# Tuning a minibinder against a DUF4404 family protein

An arginine, long and positively charged, sits on a helix of the target, a DUF4404 family protein from Pseudomonadota. Its neighbours include small hydrophobic residues, glutamines and acidic side chains. A 78-residue minibinder is modelled against this mostly helical surface.

Target sequence: MLQPAEIQQRFSQIQQTVNQAEEVTRNDQGAPSDIRDCIQKIAHEMPEAQRVMQSNDQSNIIECIDRLEEMGDEVKRMCRTSQPSPQVASVVTRVHDVLSELKHQLH

Starting binder: DGEISPEELREYAMEFVRNYIAFALQFPGGEVTPDMVLKSLLDFALIYAPSEEEARRLYEEEKEAAIEIFREIMRRAQ

Predicted starting complex, target first:
Amino acid sequence: MLQPAEIQQRFSQIQQTVNQAEEVTRNDQGAPSDIRDCIQKIAHEMPEAQRVMQSNDQSNIIECIDRLEEMGDEVKRMCRTSQPSPQVASVVTRVHDVLSELKHQLH
Amino acid sequence: DGEISPEELREYAMEFVRNYIAFALQFPGGEVTPDMVLKSLLDFALIYAPSEEEARRLYEEEKEAAIEIFREIMRRAQ
Repeated sequence: MLQPAEIQQRFSQIQQTVNQAEEVTRNDQGAPSDIRDCIQKIAHEMPEAQRVMQSNDQSNIIECIDRLEEMGDEVKRMCRTSQPSPQVASVVTRVHDVLSELKHQLH
Repeated sequence: DGEISPEELREYAMEFVRNYIAFALQFPGGEVTPDMVLKSLLDFALIYAPSEEEARRLYEEEKEAAIEIFREIMRRAQ
């Protein structure tokens, strides 16, 4: 199981990746609104998720990452229906992957 | 029109892979592994190819090229 400092390092990567996705989807002229909205919802979860990741409550941490990864799965599925630009698709896939990686490390 | 040629699909796949790696490296502590790159190529193929069979064919045909892109980018980043 990851140490607290490793959880913080991986969550910092998640935060930065979500920030990238928010910037990309905001600036891309063709980004589907459903994808943009889902990324924004993930971004709005980040402050509470950060507090949870800093806690000593392992089950709460796991529940939090599972919820975030489910949102990452949802936005990745939206790419299959809307087929956005390679740039949008890649940052969305990246968001999913960094969430999935932490999820697997904690399970 | 709305159809993508095999050559265009390959070019999109390589653009997707390059963007994926670039996003990982834009900030300190960003992590990308060969396994992540290969998984991302398969995800791209499933998004854009006309069928799952064609997606897996694109993946098998291009996975070595994706790893070469990854190695080149990581070599330049060191």

Every structure here, and every gain, loss or tie, is computed rather than measured. Each step makes replacements in the binder and compares the variant with the parent sequence, meaning the best design so far.

## Step 1

Were the binder to carry Phe27→Ile, how would it fare against the starting design?

Result: Better, by prediction. In this binder loop, phenylalanine rests against the target's Gln13, Gln16 and Gln20. Isoleucine keeps these and adds Thr17. The binder's Phe23 also shifts, gaining target Thr17, Ala21 and Arg94 while giving up Val24, Gln87 and a backbone hydrogen bond to Gln20. The compact, branched side chain may let both residues settle more closely. Ile27 is carried forward.

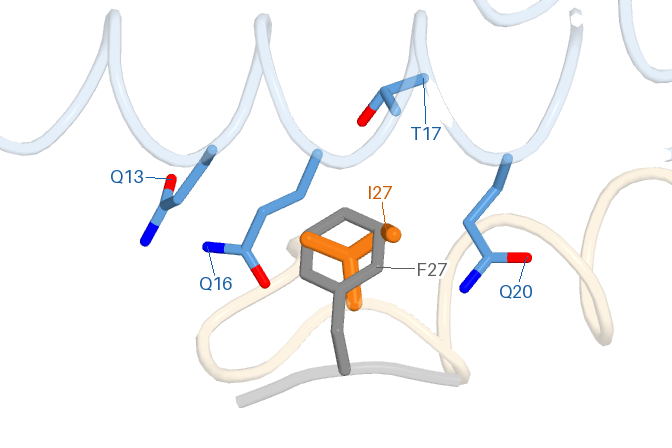
Phe27→Ile beside target Gln13, Gln16, Thr17 and Gln20, with the old side chain gray, the new one orange and the target's residues blue. Only one of the repeated predictions is pictured each time, with dashes for its possible hydrogen bonds; the text follows the consensus of the predictions, so the two can differ.

## Step 2

Is binding lost with Phe16→Gln, Ala24→Ser and Gly30→Tyr together?

Result: No, it is predicted to be preserved. In the binder's first helix, Gln16 keeps only target Ser90 of the ring's former partners, losing Ala89 and Thr93. Ser24 hydrogen-bonds to target Arg94, where alanine simply packed. In the loop, Tyr30 newly reaches target Gln13, Val98 and Glu101, hydrogen-bonding to the last. Gains and losses may cancel, and the parent sequence stays.

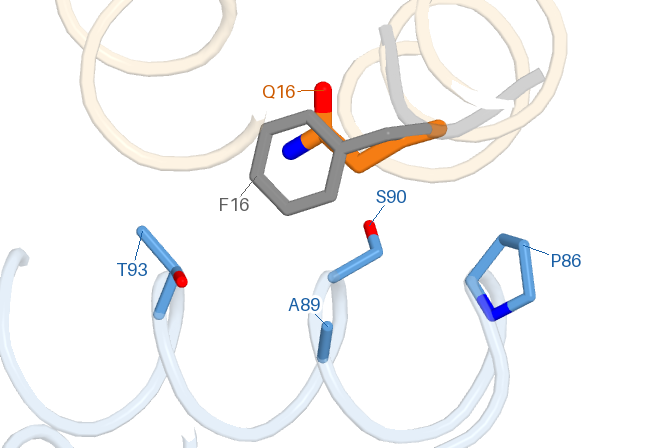
Phe16→Gln with target Pro86, Ala89, Ser90 and Thr93.

## Step 3

Does the Ser5→Thr variant bind more tightly than the parent sequence?

Result: No, about as tightly in the model. Neither side chain makes lasting contact with the target from this loop near the binder's N-terminus. Ser5 stays.

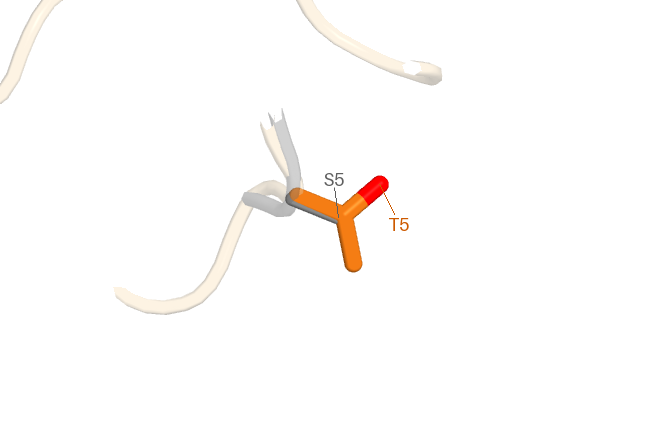
Ser5→Thr, with no target residue close enough to draw.

## Step 4

Is Ile47→Met a gain or a loss for binding?

Result: A predicted gain. Isoleucine, in the binder's second helix, lies against target Cys79 and Arg80, and its backbone hydrogen-bonds to Gln83. Methionine keeps all of this and also reaches Lys76. Its longer, flexible chain plausibly fits better along the nonpolar stems of the lysine and arginine. Met47 joins the parent sequence.

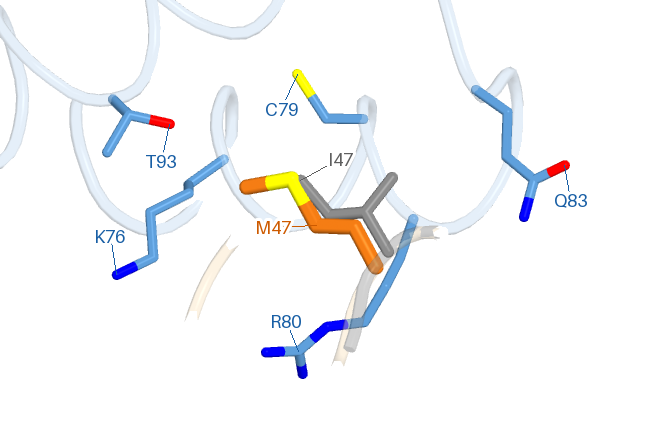
Ile47→Met with target Lys76, Cys79, Arg80, Gln83 and Thr93.

## Step 5

How does the Asn19→Phe variant bind compared with the parent sequence?

Result: Much as the parent is predicted to. Asparagine in the first helix touches target Gln87, and phenylalanine adds Pro86. Aromatic rings often pair well with proline, but this extra contact brings no clear benefit. Asn19 stays.

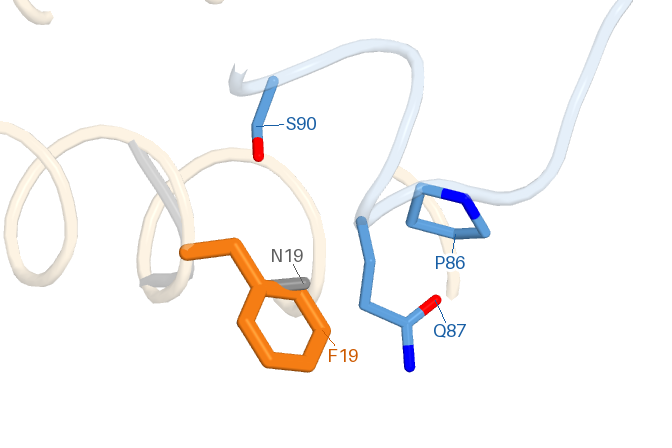
Asn19→Phe with target Pro86, Gln87 and Ser90.

## Step 6

How should Arg56→Tyr be ranked against the parent sequence?

Result: Level with it in predicted binding. This position in the binder's third helix has no stable contact with the target, either as a charged chain or as a ring. Arg56 stays.

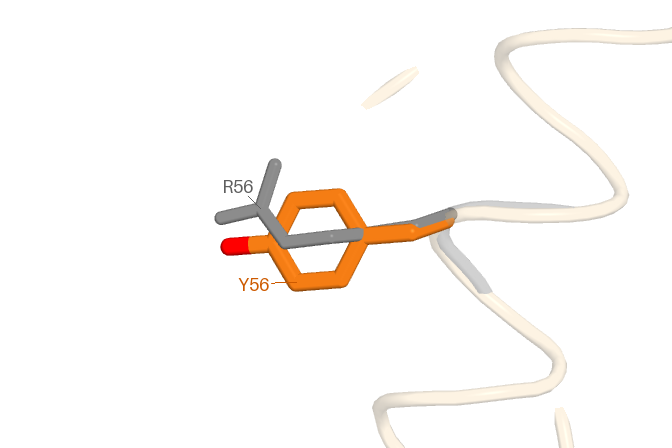
Arg56→Tyr, with no target residue within drawing range.

## Step 7

Were the binder to carry Met36→Gln, Leu46→Phe and Tyr48→Trp, how would it fare?

Result: Better than the parent sequence, by prediction. All three lie in the second helix. Met36 only brushes target Arg94 and Glu101, whereas glutamine, whose amide can both accept and donate, hydrogen-bonds to each. Trp48 keeps tyrosine's packing on target Gln83 and its hydrogen bond to the Pro84 backbone. It adds packing on Pro84 and a bond from its own backbone to Gln83. Position 46 grazes target Arg80 before and after.

Nearby, the binder's Phe44 and Met47 gain target Ala89, and Phe16 gains Pro86, while Met47 leaves Lys76 and Arg80. The contacts suggest Gln36 and Trp48 as contributors, but neither is tested alone. All three replacements are carried forward.

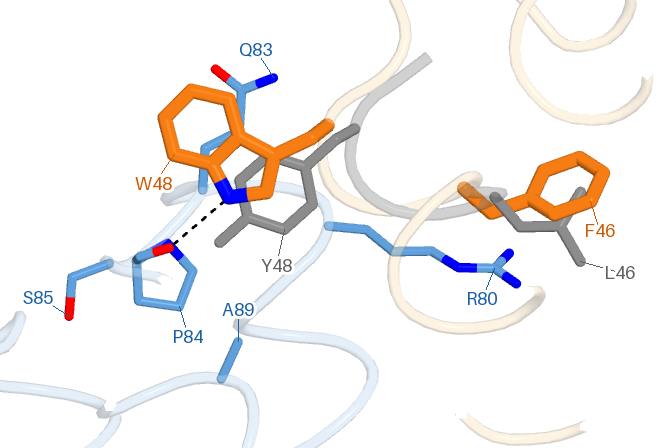
Tyr48→Trp and Leu46→Phe with target Arg80, Gln83, Pro84, Ser85 and Ala89.

## Step 8

Is binding lost with Met74→Leu?

Result: No, it is expected to hold. Neither hydrophobic side chain engages the target from the third helix. The binder's Asn19 regains a contact with target Gln87 that lapsed in step 7, to no evident effect. Met74 stays.

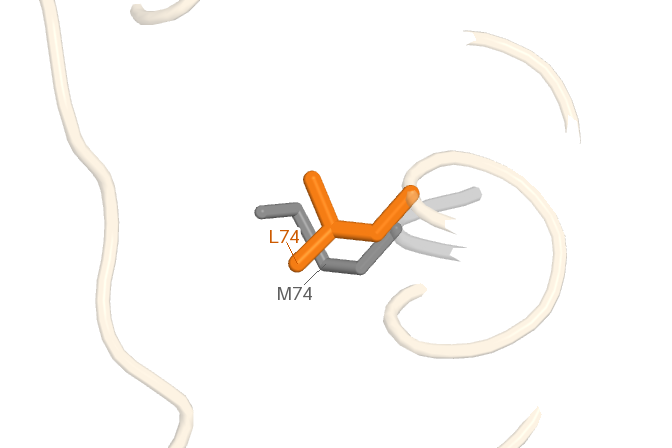
Met74→Leu, with no target residue near enough to show.

## Step 9

Does the Glu68→Ala variant bind more tightly than the parent sequence?

Result: No, computed binding is about the same. The replacement removes a negative charge from the third helix, but neither residue has a steady partner on the target. Glu68 stays.

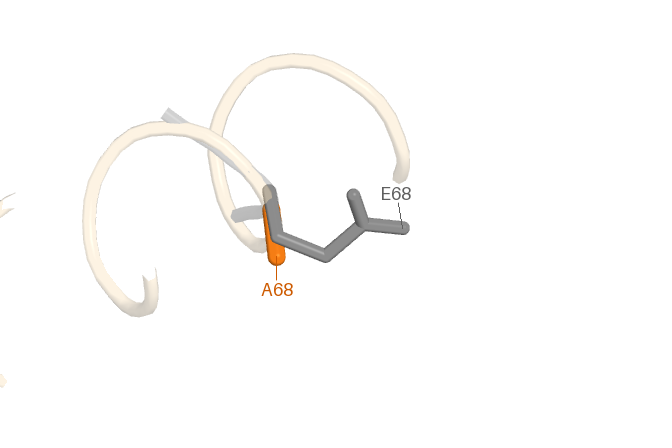
Glu68→Ala, with no target residue close enough to draw.

## Step 10

Is Lys39→Arg a gain or a loss?

Result: Neither; the prediction is a wash. In the starting design, this second-helix lysine forms a salt bridge with target Asp97. In the current parent it has no persistent target contact, and arginine establishes none. Lys39 stays.

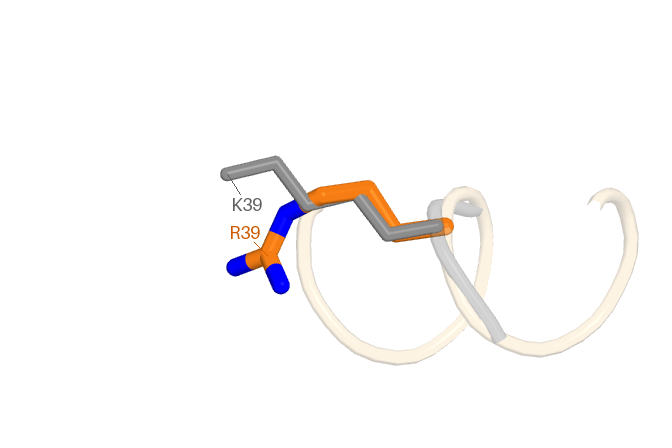
Lys39→Arg, with no target residue within drawing range.

## Step 11

How does a variant with Glu31→Pro, Phe46→Ile and Met47→Gln bind compared with the parent sequence?

Result: More weakly, by prediction. The backbone of Glu31 hydrogen-bonds to target Arg94. Proline, which restricts the loop's shape, loses that contact. Gln47 keeps target Cys79 and the backbone bond to Gln83 but trades Ala89 for Arg80, while position 46 still just skims Arg80. The binder's Phe23 also slips off target Thr17 and Ala21.

A stiffened loop or a polar group in methionine's nonpolar niche could be responsible, and this step cannot separate them. None of the three is kept.

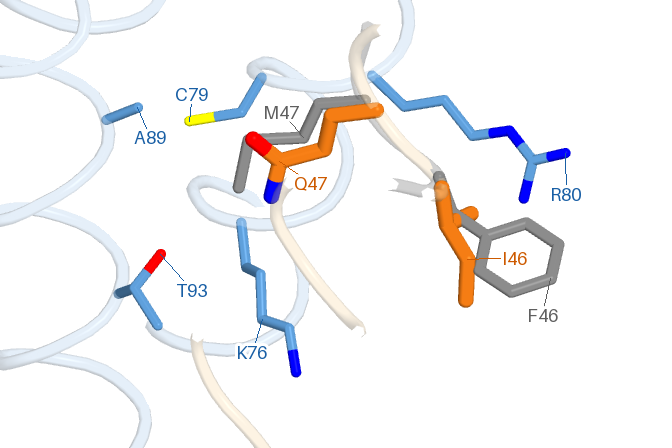
Met47→Gln and Phe46→Ile with target Lys76, Cys79, Arg80, Ala89 and Thr93.

## Step 12

How should Tyr20→Glu, Ala24→Gln and Gly29→Ser together be ranked against the parent sequence?

Result: Far below it in predicted binding. The variant cannot be placed reliably on the target, so only the old contacts can guide us. Tyr20, in the first helix, lies across target Thr93, Arg94 and Asp97 and hydrogen-bonds to the last two. Ala24 sits against Arg94, and the loop backbone at Gly29 bonds to target Gln13.

Glutamate lacks the ring and would bring negative charge near Asp97. Glutamine may crowd position 24, and serine may strain the loop. The blame cannot be apportioned, and the parent sequence stays.

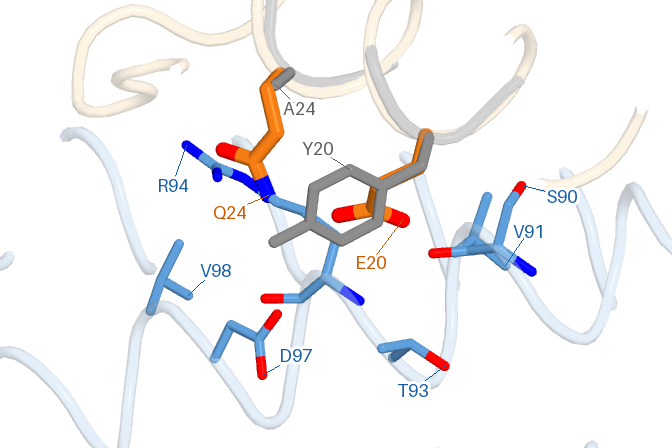
Tyr20→Glu and Ala24→Gln, overlaid on the parent's pose, with target Ser90, Val91, Thr93, Arg94, Asp97 and Val98.

## Step 13

Were the binder to carry Glu15→Leu, Tyr20→Lys and Asp43→Pro, how would it fare?

Result: Far worse, by prediction, and again the model finds no trustworthy binding arrangement. In the parent, Glu15 touches target Pro86, and Asp43 forms a salt bridge with target Lys76, though it also lies near the like-charged Asp97. Proline cannot make that bridge and may distort the second helix. Lysine lacks Tyr20's flat surface and would put positive charge beside target Arg94.

Both variants lacking Tyr20 fare badly, with opposite charges in its place. This suggests the tyrosine matters, although each carries other replacements. Nothing is kept.

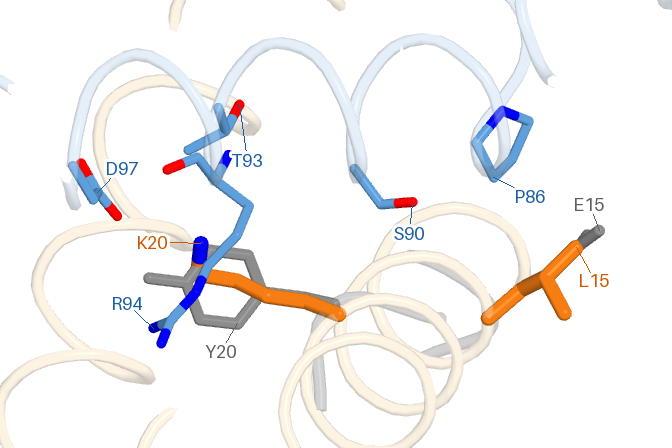
Tyr20→Lys and Glu15→Leu, overlaid on the parent's pose, with target Pro86, Ser90, Thr93, Arg94 and Asp97.

## Step 14

Is binding lost with Ser5→Thr, now made in the current parent sequence?

Result: No, the model has it preserved. As in step 3, this loop position forms no steady contact with the target. Ser5 stays.

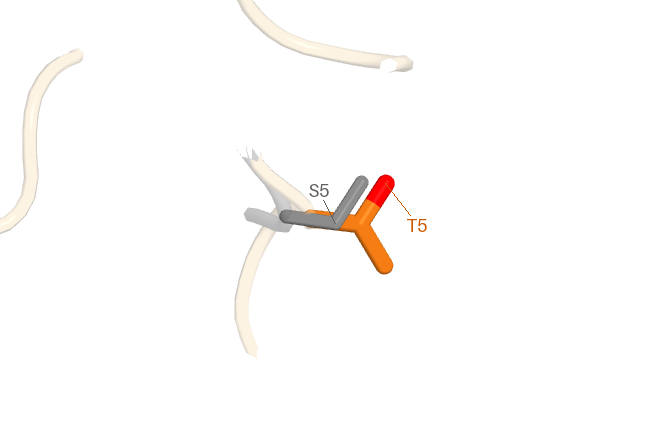
Ser5→Thr, with no target residue near enough to show.

## Step 15

Does the Ile73→Val variant bind more tightly than the parent sequence?

Result: No, it is expected to bind about equally. Valine is one carbon smaller, and neither residue engages the target from the third helix. Ile73 stays.

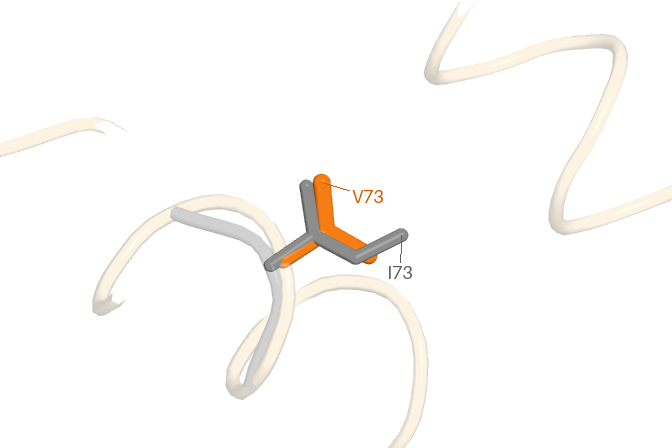
Ile73→Val, with no target residue close enough to draw.

## Step 16

Is Glu15→Ile a gain or a loss?

Result: Neither, by prediction. Both side chains rest on target Pro86 from the first helix, so the contact apparently does not need a charge. This also makes Leu15 a less likely cause of the decline in step 13. Glu15 stays.

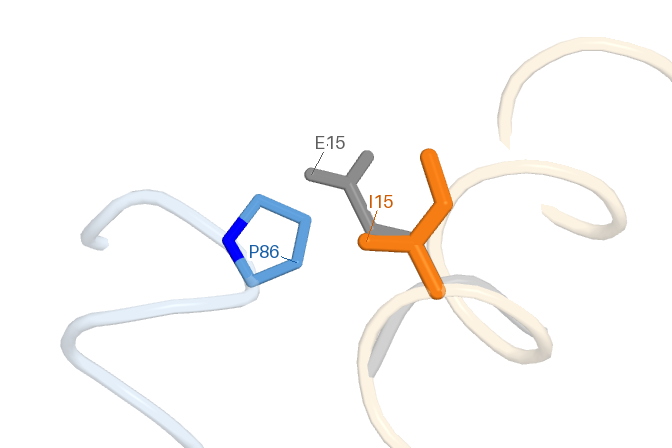
Glu15→Ile with target Pro86.

## Step 17

How does a variant with Gly30→Pro, Val32→Asp and Met47→Ser bind compared with the parent sequence?

Result: Far more weakly in the model, despite new loop contacts. Gly30 only grazes target Gln13, whereas proline meets Arg10 and Glu101. Asp32 turns valine's glancing contact with target Arg94 into a salt bridge. Ser47 keeps the backbone bond to target Gln83 but exchanges Cys79 and Ala89 for Arg80. The binder's Phe23 again leaves target Thr17 and Ala21.

Serine may be too small and polar to stand in for methionine, and proline may force an awkward loop shape. No single cause is isolated, and the parent sequence stays.

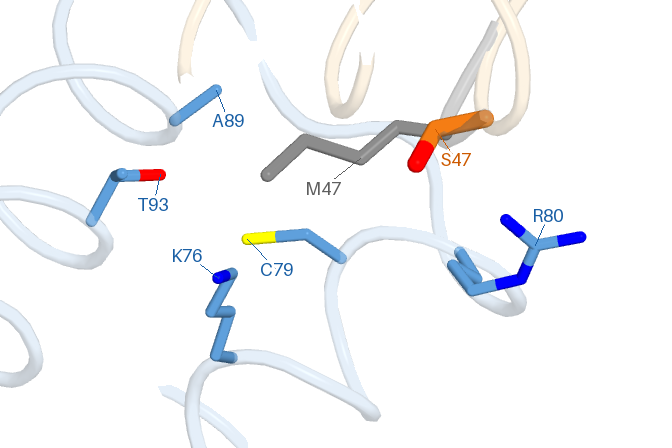
Met47→Ser with target Lys76, Cys79, Arg80, Ala89 and Thr93.

## Step 18

How should Phe46→Tyr be ranked against the parent sequence?

Result: Level with it in computed binding. Tyrosine makes fuller contact with target Arg80 than phenylalanine does, but this apparently peripheral contact adds little. Phe46 stays.

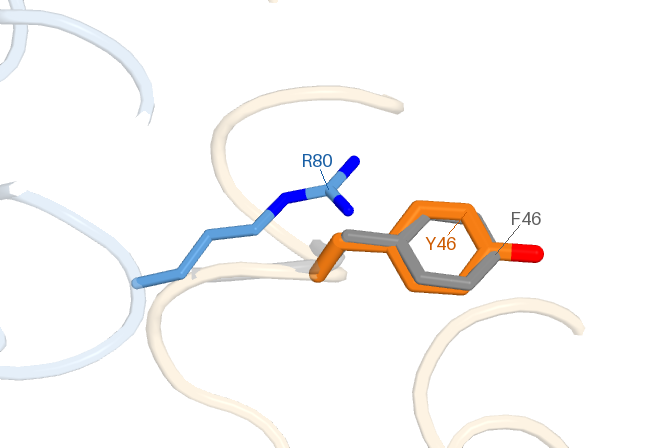
Phe46→Tyr with target Arg80.

## Step 19

Were the binder to carry Phe16→Asn, how would it fare?

Result: Likely on par with the parent sequence, by prediction. The ring covers target Pro86, Ala89, Ser90 and Thr93, while asparagine keeps only Pro86. The binder's Asp43, Phe44 and Met47 pick up target Thr93, Pro86 and Pro84 respectively, which may compensate. Together with step 2, this suggests the ring is dispensable despite its broad contact. Phe16 stays.

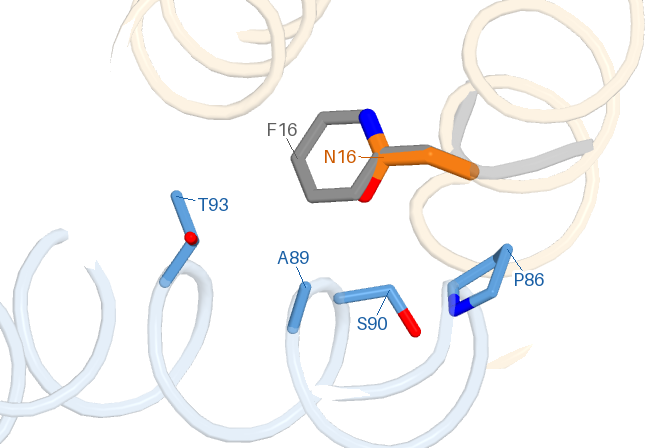
Phe16→Asn with target Pro86, Ala89, Ser90 and Thr93.

## What this target wants from a binder

The best design comes from step 7 and carries Phe27→Ile, Met36→Gln, Leu46→Phe, Ile47→Met and Tyr48→Trp. It is predicted to bind far better than the starting design, with a confidently modelled interface.

Final binder: DGEISPEELREYAMEFVRNYIAFALQIPGGEVTPDQVLKSLLDFAFMWAPSEEEARRLYEEEKEAAIEIFREIMRRAQ

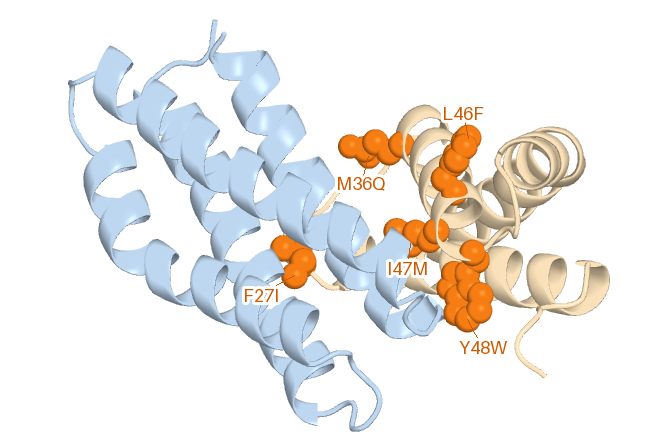
The final complex, with the target pale blue, the binder pale orange and the side chains that differ from the start shown as orange spheres.

The predictions favor surrounding the target's Arg94 with both packing and hydrogen bonds. The binder does this with the ring and hydroxyl of Tyr20, which also engages target Thr93 and Asp97, and with Phe23, a small residue at 24, the backbone of Glu31 and the amide of Gln36.

On either side, they favor well-fitted hydrophobic side chains. Branched Ile27 lies against target Gln13, Gln16 and Thr17, and flexible Met47 against Cys79 and Ala89. These are the two replacements that improve predicted binding on their own. Trp48 adds a broad ring at target Gln83 and Pro84, though its benefit, like that of Gln36, is seen only in combination.

Binder positions 15, 16, 19 and 46 tolerate the alternatives tried singly, as do 5, 39, 56, 68, 73 and 74, which lack steady target contacts. The predictions argue against charged residues at 20, polar ones at 47 and prolines at 30, 31 or 43, although all these warnings come from combined replacements. An added contact, even a salt bridge to Arg94, is not enough by itself to signal better predicted binding.